Nanobody variants against SpoVG

The target was the bacterial putative septation protein SpoVG.

Target sequence: MKVTDVRIRKVTDEGKMKAIVSVTFDDEFVVHDIKIIEGQNGLFIAMPSRKMADGEFRDIAHPINSETRSRIQEAIFKEYEKSISEE

Starting nanobody: ELQLVESGGGLVQAGGSLTVSCAASGRVIGIAAEGWSRQAPGKERELVAGIFREGFTEYADTVKGRFTISRDNAKNTLYLQMNSLKPEDTAMYYCAAVVREGGLEFYEYWGQGTQVTVSG

Structure prediction before any mutation:
Amino acid sequence: MKVTDVRIRKVTDEGKMKAIVSVTFDDEFVVHDIKIIEGQNGLFIAMPSRKMADGEFRDIAHPINSETRSRIQEAIFKEYEKSISEE
Amino acid sequence: ELQLVESGGGLVQAGGSLTVSCAASGRVIGIAAEGWSRQAPGKERELVAGIFREGFTEYADTVKGRFTISRDNAKNTLYLQMNSLKPEDTAMYYCAAVVREGGLEFYEYWGQGTQVTVSG
């Protein structure tokens, strides 16, 4: 499964969330609402999720292994770095 | 609101093992990510290991195969098992959590750190 497109909408507020991302796989399937979150030690991604009745969040789309998660994250961060360097 | 307290650091010989713990108290709902970072003298703080919703883990390349992050949800405690320790693993180890409140608000919380020193 390959990442074939990444679309980034940057967020300009002061919060930890820096962008909302859509990722297309194999030119066939898109996942919306992935978020780029900035912690003190760098960026990580949060998957689209739904708030449950108990207040916890559960991902509605997510990778099922670490290799796939890393591939998605690296593709997103590459595009994000490109988008912030163009300003 | 969320409080994090690390423990379990200490002095260990190269090749040895150590487990550090991070107890969470207060508001523990909405955690999007948790992890361990470390800071060695003269270096910037670096991510060591992270654990995310649904149980996925990430590791820095320098610790893959030697360190294991895990979480005991009943105790609200995050662990880092460190095996095959090397002198270059010497650092202050910090736990951190990112909590989601509402749809778009994320807050980051840190512990005070626990020192790990690897001799030899």

Nothing was measured at the bench: all structures were predicted, and each effect was judged from the computed interface.

Round 1 paired E58->T in the nanobody's CDR2 with G102->F in CDR3 (numbering is sequential along each chain). The calculation disfavored the pair. It removed a negative charge and put an aromatic ring on a flexible loop position, but neither the start nor the variant was placed reliably on the target, so contacts could not explain the result. The start remained the baseline.

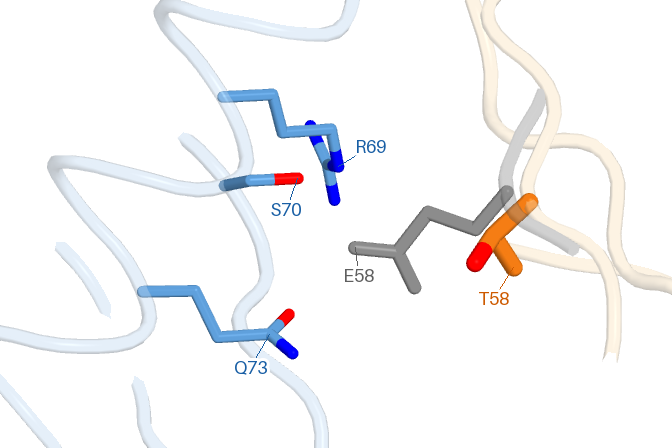
E58->T beside target R69, S70 and Q73, with the old side chain in gray, the new one in orange and target residues in blue. Dashes in these pictures mark polar contacts in a single prediction; the text goes by what most predictions agree on, which may be fewer bonds.

In round 2, I29->R in CDR1 was predicted to destabilize the complex. A branched hydrocarbon became a long, positive side chain, but with the binding mode still uncertain, no target partner could be assigned to either. The mutation was dropped.

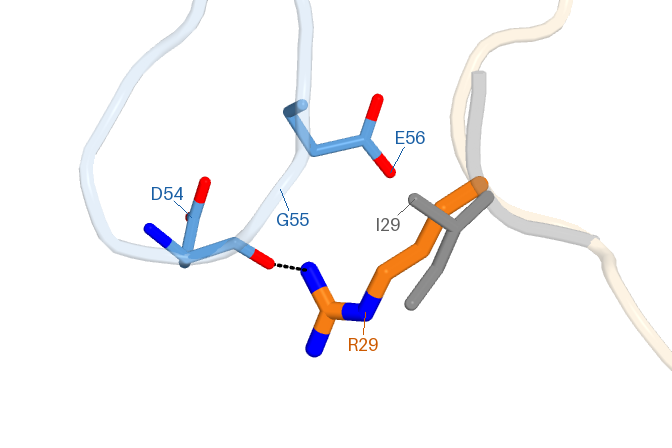
I29->R with target D54, G55 and E56.

Round 3 tried F106->D in CDR3, and the modelled interaction got weaker. Aspartate offers much less nonpolar surface than phenylalanine and is costly to bury, although there was no dependable structure to show whether that was the cause. F106 stayed.

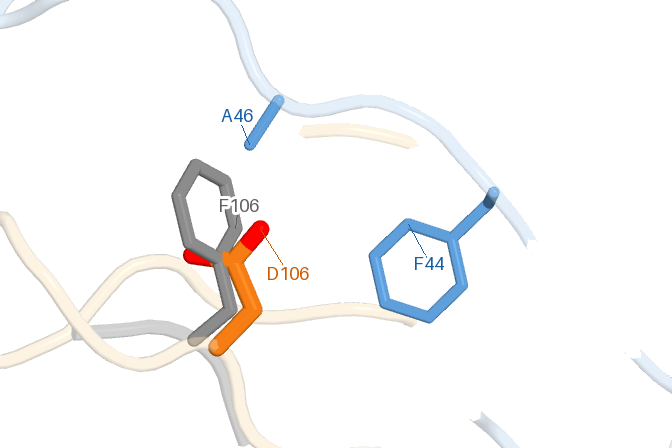
F106->D with target F44 and A46, the old binder overlaid on the new pose.

Round 4 combined L104->G and F106->G in CDR3. Predicted affinity fell. Both hydrophobic side chains were gone and the loop was probably more flexible, but the docking was again unresolved and the two effects could not be separated. Neither mutation was kept.

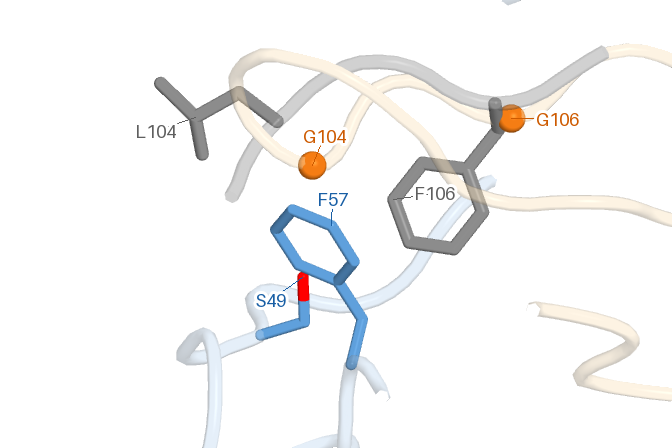
L104->G and F106->G with target S49 and F57, the old binder overlaid on the new pose.

Round 5 reversed a CDR3 charge with E101->R, which was predicted to stabilize the complex. The nanobody now took up a well-defined position, with the backbone of R101 hydrogen-bonded to target K51. A backbone bond does not in itself explain a preference for arginine. One possibility is that a positive charge suited the acidic stretch around target D54 and E56 better than glutamate did. This variant became the baseline.

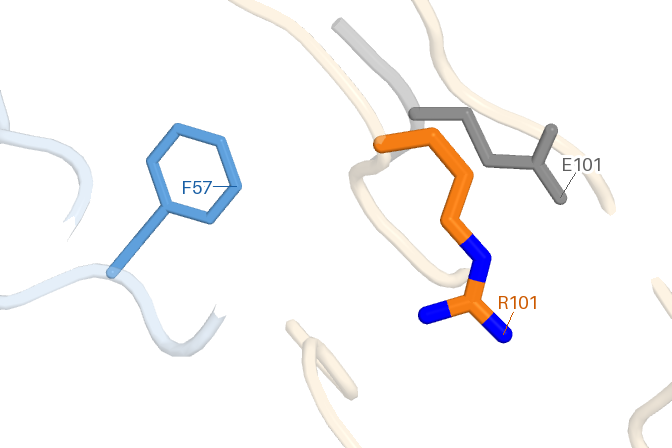
E101->R with target F57.

Round 6 made F56->S in CDR2, and the modelled interaction got much stronger. The phenylalanine had lain across target P63, I64, N65, S66 and R69, whereas serine touched only S66 and R69, both in a helix. Its neighbors gained contacts: binder E54 settled against target P63 and formed a salt bridge with target R69, and the backbone of binder T57 hydrogen-bonded to target S66. Binder E58 lost its hydrogen bond to target Q73. The bulky ring may have kept the rest of CDR2 from seating against the helix. S56 joined R101 in the baseline.

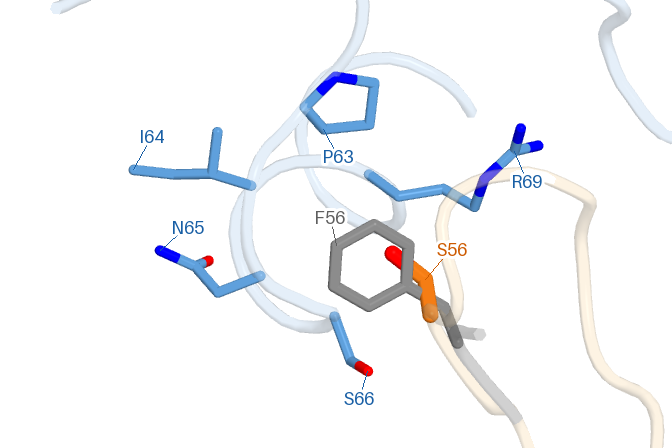
F56->S with target P63, I64, N65, S66 and R69.

Round 7 introduced R53->E in CDR2 and R100->Y in CDR3. The calculation strongly disfavored them. In the baseline, R53 formed a salt bridge with target E56 and a hydrogen bond to the backbone of target F57. R100 bonded to the backbone of target M47 and leaned on target F57, though it lay near the like charge of target K35. The variant had no reliable placement. Glutamate facing target E56 could have been repulsive, but the tyrosine may also have contributed. Both were discarded.

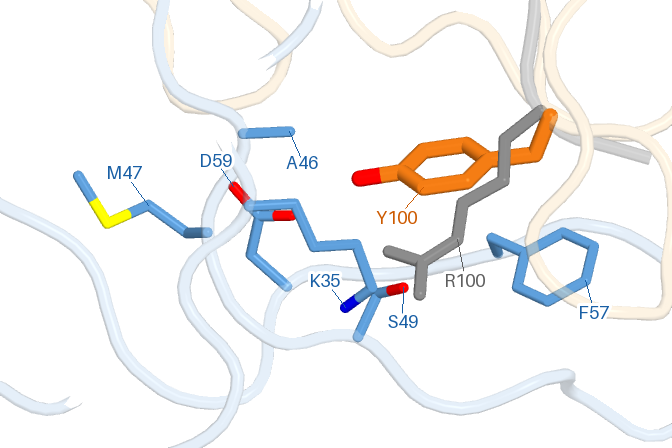
R100->Y with target K35, A46, M47, S49, F57 and D59.

With E54->F in CDR2 and G102->M in CDR3, round 8 saw predicted affinity fall sharply. Although close to the negative target D59, E54 had rested on target H62 and P63 and paired with target R69. G102 had only grazed target F57. The variant lost its defined binding mode. Phenylalanine cannot keep the salt bridge, and methionine restricts a backbone that glycine leaves free, so either could have mattered. The baseline stood.

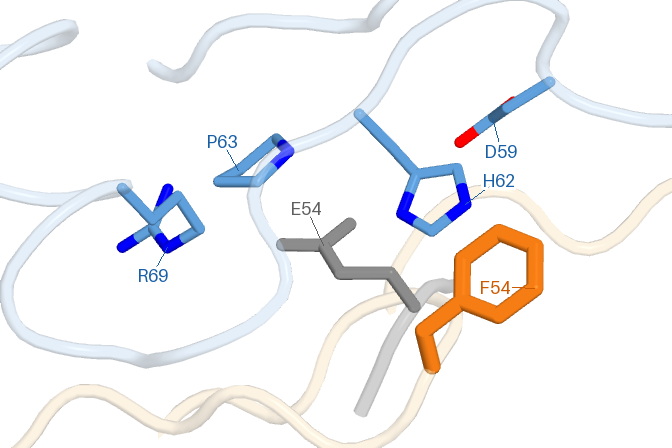
E54->F with target D59, H62, P63 and R69.

Round 9, I29->N, left the modelled interaction about the same. Isoleucine had sat against target G55 and E56. Asparagine kept the E56 contact and hydrogen-bonded to the G55 backbone, apparently an even trade of nonpolar contact for a polar one. I29 was retained.

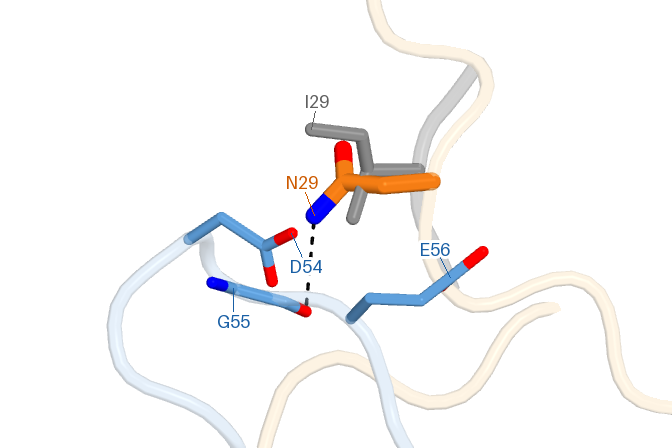
I29->N with target D54, G55 and E56.

In round 10, Y107->P in CDR3 was predicted to destabilize the complex severely. The tyrosine had made no consistent contact with the target, yet the variant could not be docked with any certainty. Proline constrains the backbone and removes an amide hydrogen, so it may have distorted the segment that presents binder F106 and E108. It was rejected.

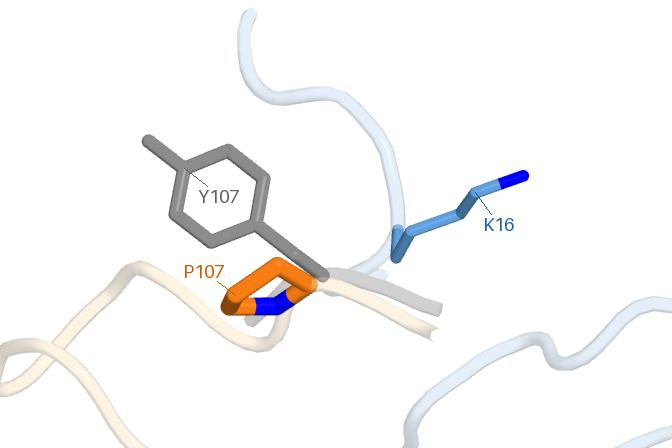
Y107->P with target K16.

Round 11 tested F106->E, and the modelled interaction got far weaker. The ring had nestled among target K16, M17, K35, I37 and A46, where nonpolar side chains and the hydrocarbon stems of lysines offer a greasy surface. With glutamate, no clear binding mode remained. The nearby positive charges evidently did not make up for the lost hydrophobic contact, a reading consistent with aspartate in round 3. F106 was kept.

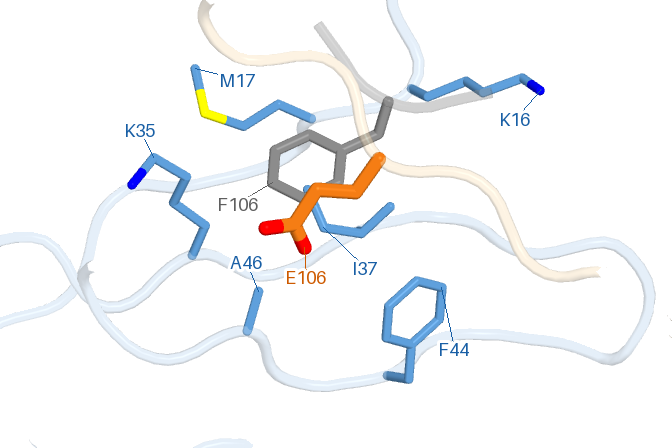
F106->E with target K16, M17, K35, I37, F44 and A46.

Round 12 brought together E58->R and R100->Q. Predicted affinity rose. E58 had only brushed target Q73, whereas R58 hydrogen-bonded to the backbone of target L43. Q100 stayed against target F57, exchanged the bond to the target M47 backbone for one to target S49, and removed the positive charge beside target K35. Binder R53 also shifted: its salt bridge moved from target E56 to D59, and it rested against target F57 instead of bonding to that backbone. Binder T57 added a hydrogen bond to target S66. Relief of repulsion and the longer reach at position 58 were both plausible causes, but neither mutation was tested alone. Both entered the baseline.

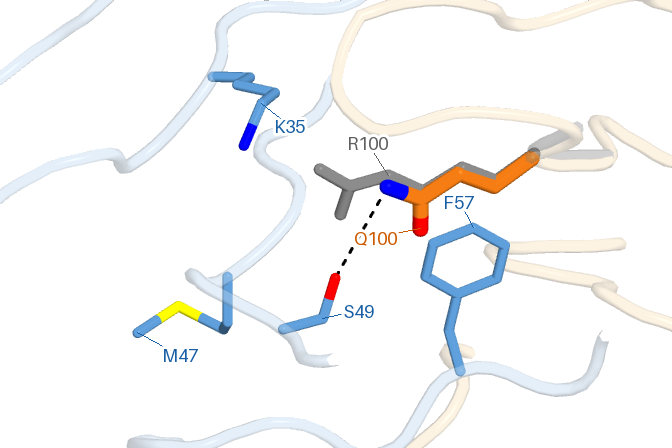
R100->Q with target K35, M47, S49 and F57.

Round 13 tried I29->L, with essentially no change in predicted affinity. Leucine still touched target E56 but no longer G55, and binder W110 lost its contact with target N41. As with asparagine, the position seemed tolerant of a similarly sized side chain. The baseline kept isoleucine.

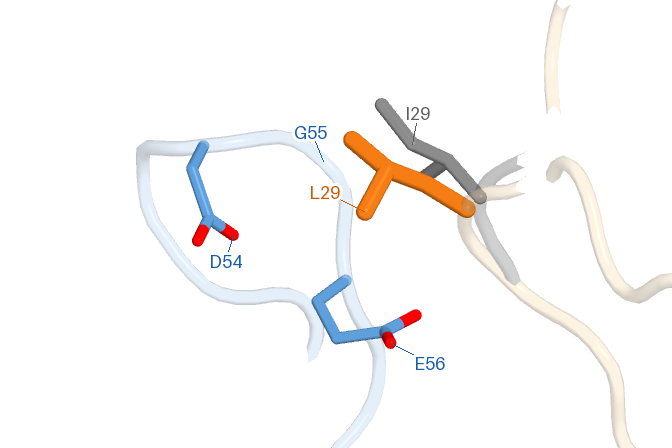
I29->L with target D54, G55 and E56.

Round 14 enlarged two side chains, with F52->W in CDR2 and V98->I in CDR3. The pair was heavily disfavored by the calculation. Both original residues had pressed against target F44, and F52 also against target R69. I98 kept its contact, but W52 left F44, lying against target R69 and Q73 and hydrogen-bonding to the backbone of target I45. The fit around F44 may have been too snug for extra bulk, though the responsible mutation was not isolated. Neither was carried forward.

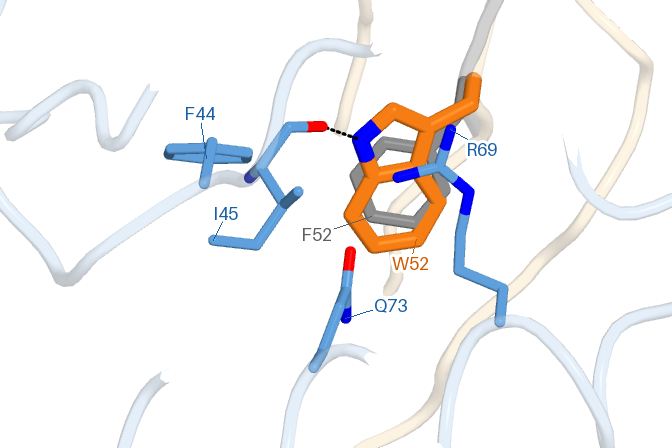
F52->W with target F44, I45, R69 and Q73.

In round 15, F52->R alone made predicted affinity fall steeply. Arginine lost the contact with target F44 and remained against target R69, putting like charges together. Binder R53 gained a hydrogen bond to target S49, but binder R45, E54 and S56 lost their contacts with target N41, P63 and S66, respectively. Repulsion and the missing aromatic contact probably loosened the wider interface. F52 stayed in the baseline.

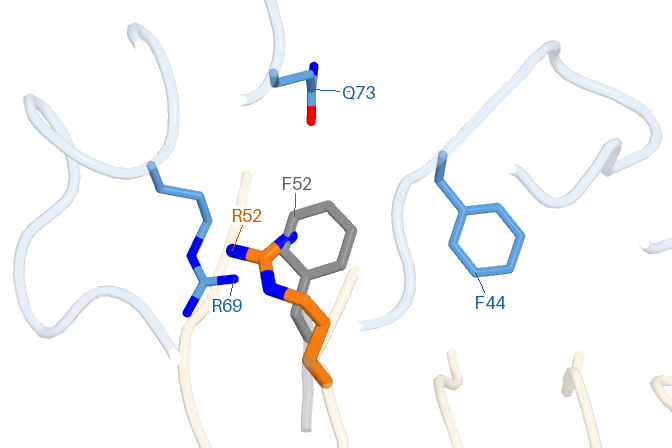
F52->R with target F44, R69 and Q73.

Round 16 combined R53->W in CDR2 with E108->K in CDR3, and was predicted to destabilize the complex greatly. R53 had lain on target F57 and paired with target D59. E108 had formed a salt bridge with target K16, touched target G39 and hydrogen-bonded to the backbone of target Q40. The variant had no trustworthy placement. Neither new residue could maintain its predecessor's salt bridge, and lysine would face a like charge, so both may have contributed. The pair was dropped.

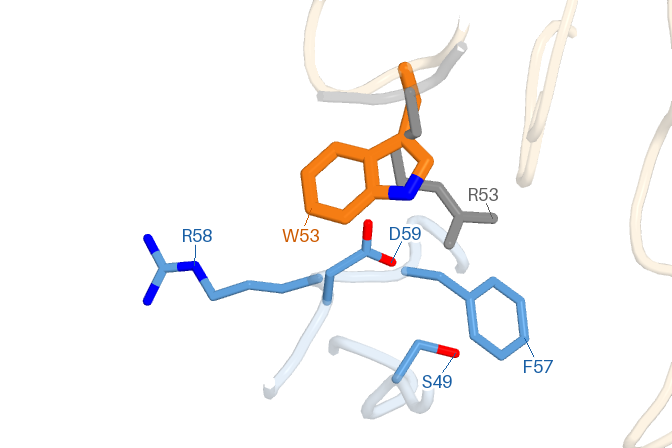
R53->W with target S49, F57, R58 and D59, the variant overlaid on the earlier design's pose.

The best design overall was the round 12 baseline, carrying F56->S, E58->R, R100->Q and E101->R. Its modelled interaction was far stronger than that of the start, and its interface was predicted with confidence.

Final nanobody: ELQLVESGGGLVQAGGSLTVSCAASGRVIGIAAEGWSRQAPGKERELVAGIFREGSTRYADTVKGRFTISRDNAKNTLYLQMNSLKPEDTAMYYCAAVVQRGGLEFYEYWGQGTQVTVSG

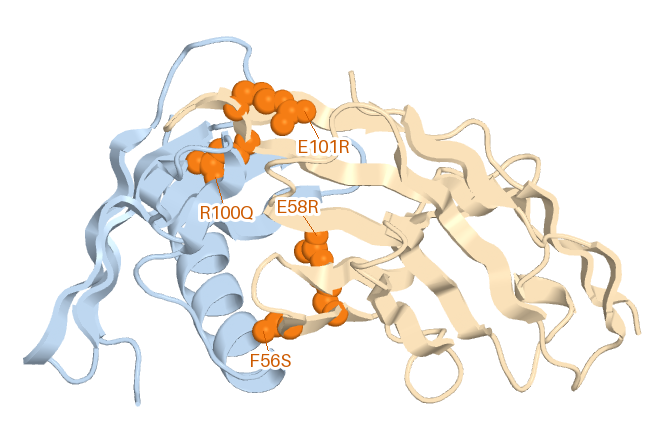
The whole final complex, with SpoVG in pale blue, the nanobody in pale orange and side chains that differ from the start as orange spheres.

Against this face of SpoVG, the predictions favored a binder that covers the nonpolar patches. Binder A33, F52 and V98 gathered around target F44, while binder F106 covered target M17, I37 and A46, helped at M17 by binder L104. Phenylalanine was preferred at both 52 and 106. Around these patches the favored design matched charges, with binder R53 facing target D59, binder E54 facing target R69 and binder E108 facing target K16, although those positions were changed only in paired mutations. Framework residues S37, R45 and W110, never varied, hydrogen-bonded to the target loop at Q40 and N41.

The calculation also favored a small serine at binder position 56 beside the target helix, arginine over glutamate at 101, and arginine at 58 together with neutral glutamine at 100. Position 29 accepted isoleucine, leucine or asparagine about equally, while arginine was disfavored in the starting background. The predictions argued against acidic residues at 106, a positive charge at 52 next to target R69, enlarging 52 and 98 together, combinations that break the salt bridges, and proline at 107, where loop shape appeared to matter even without a steady target contact.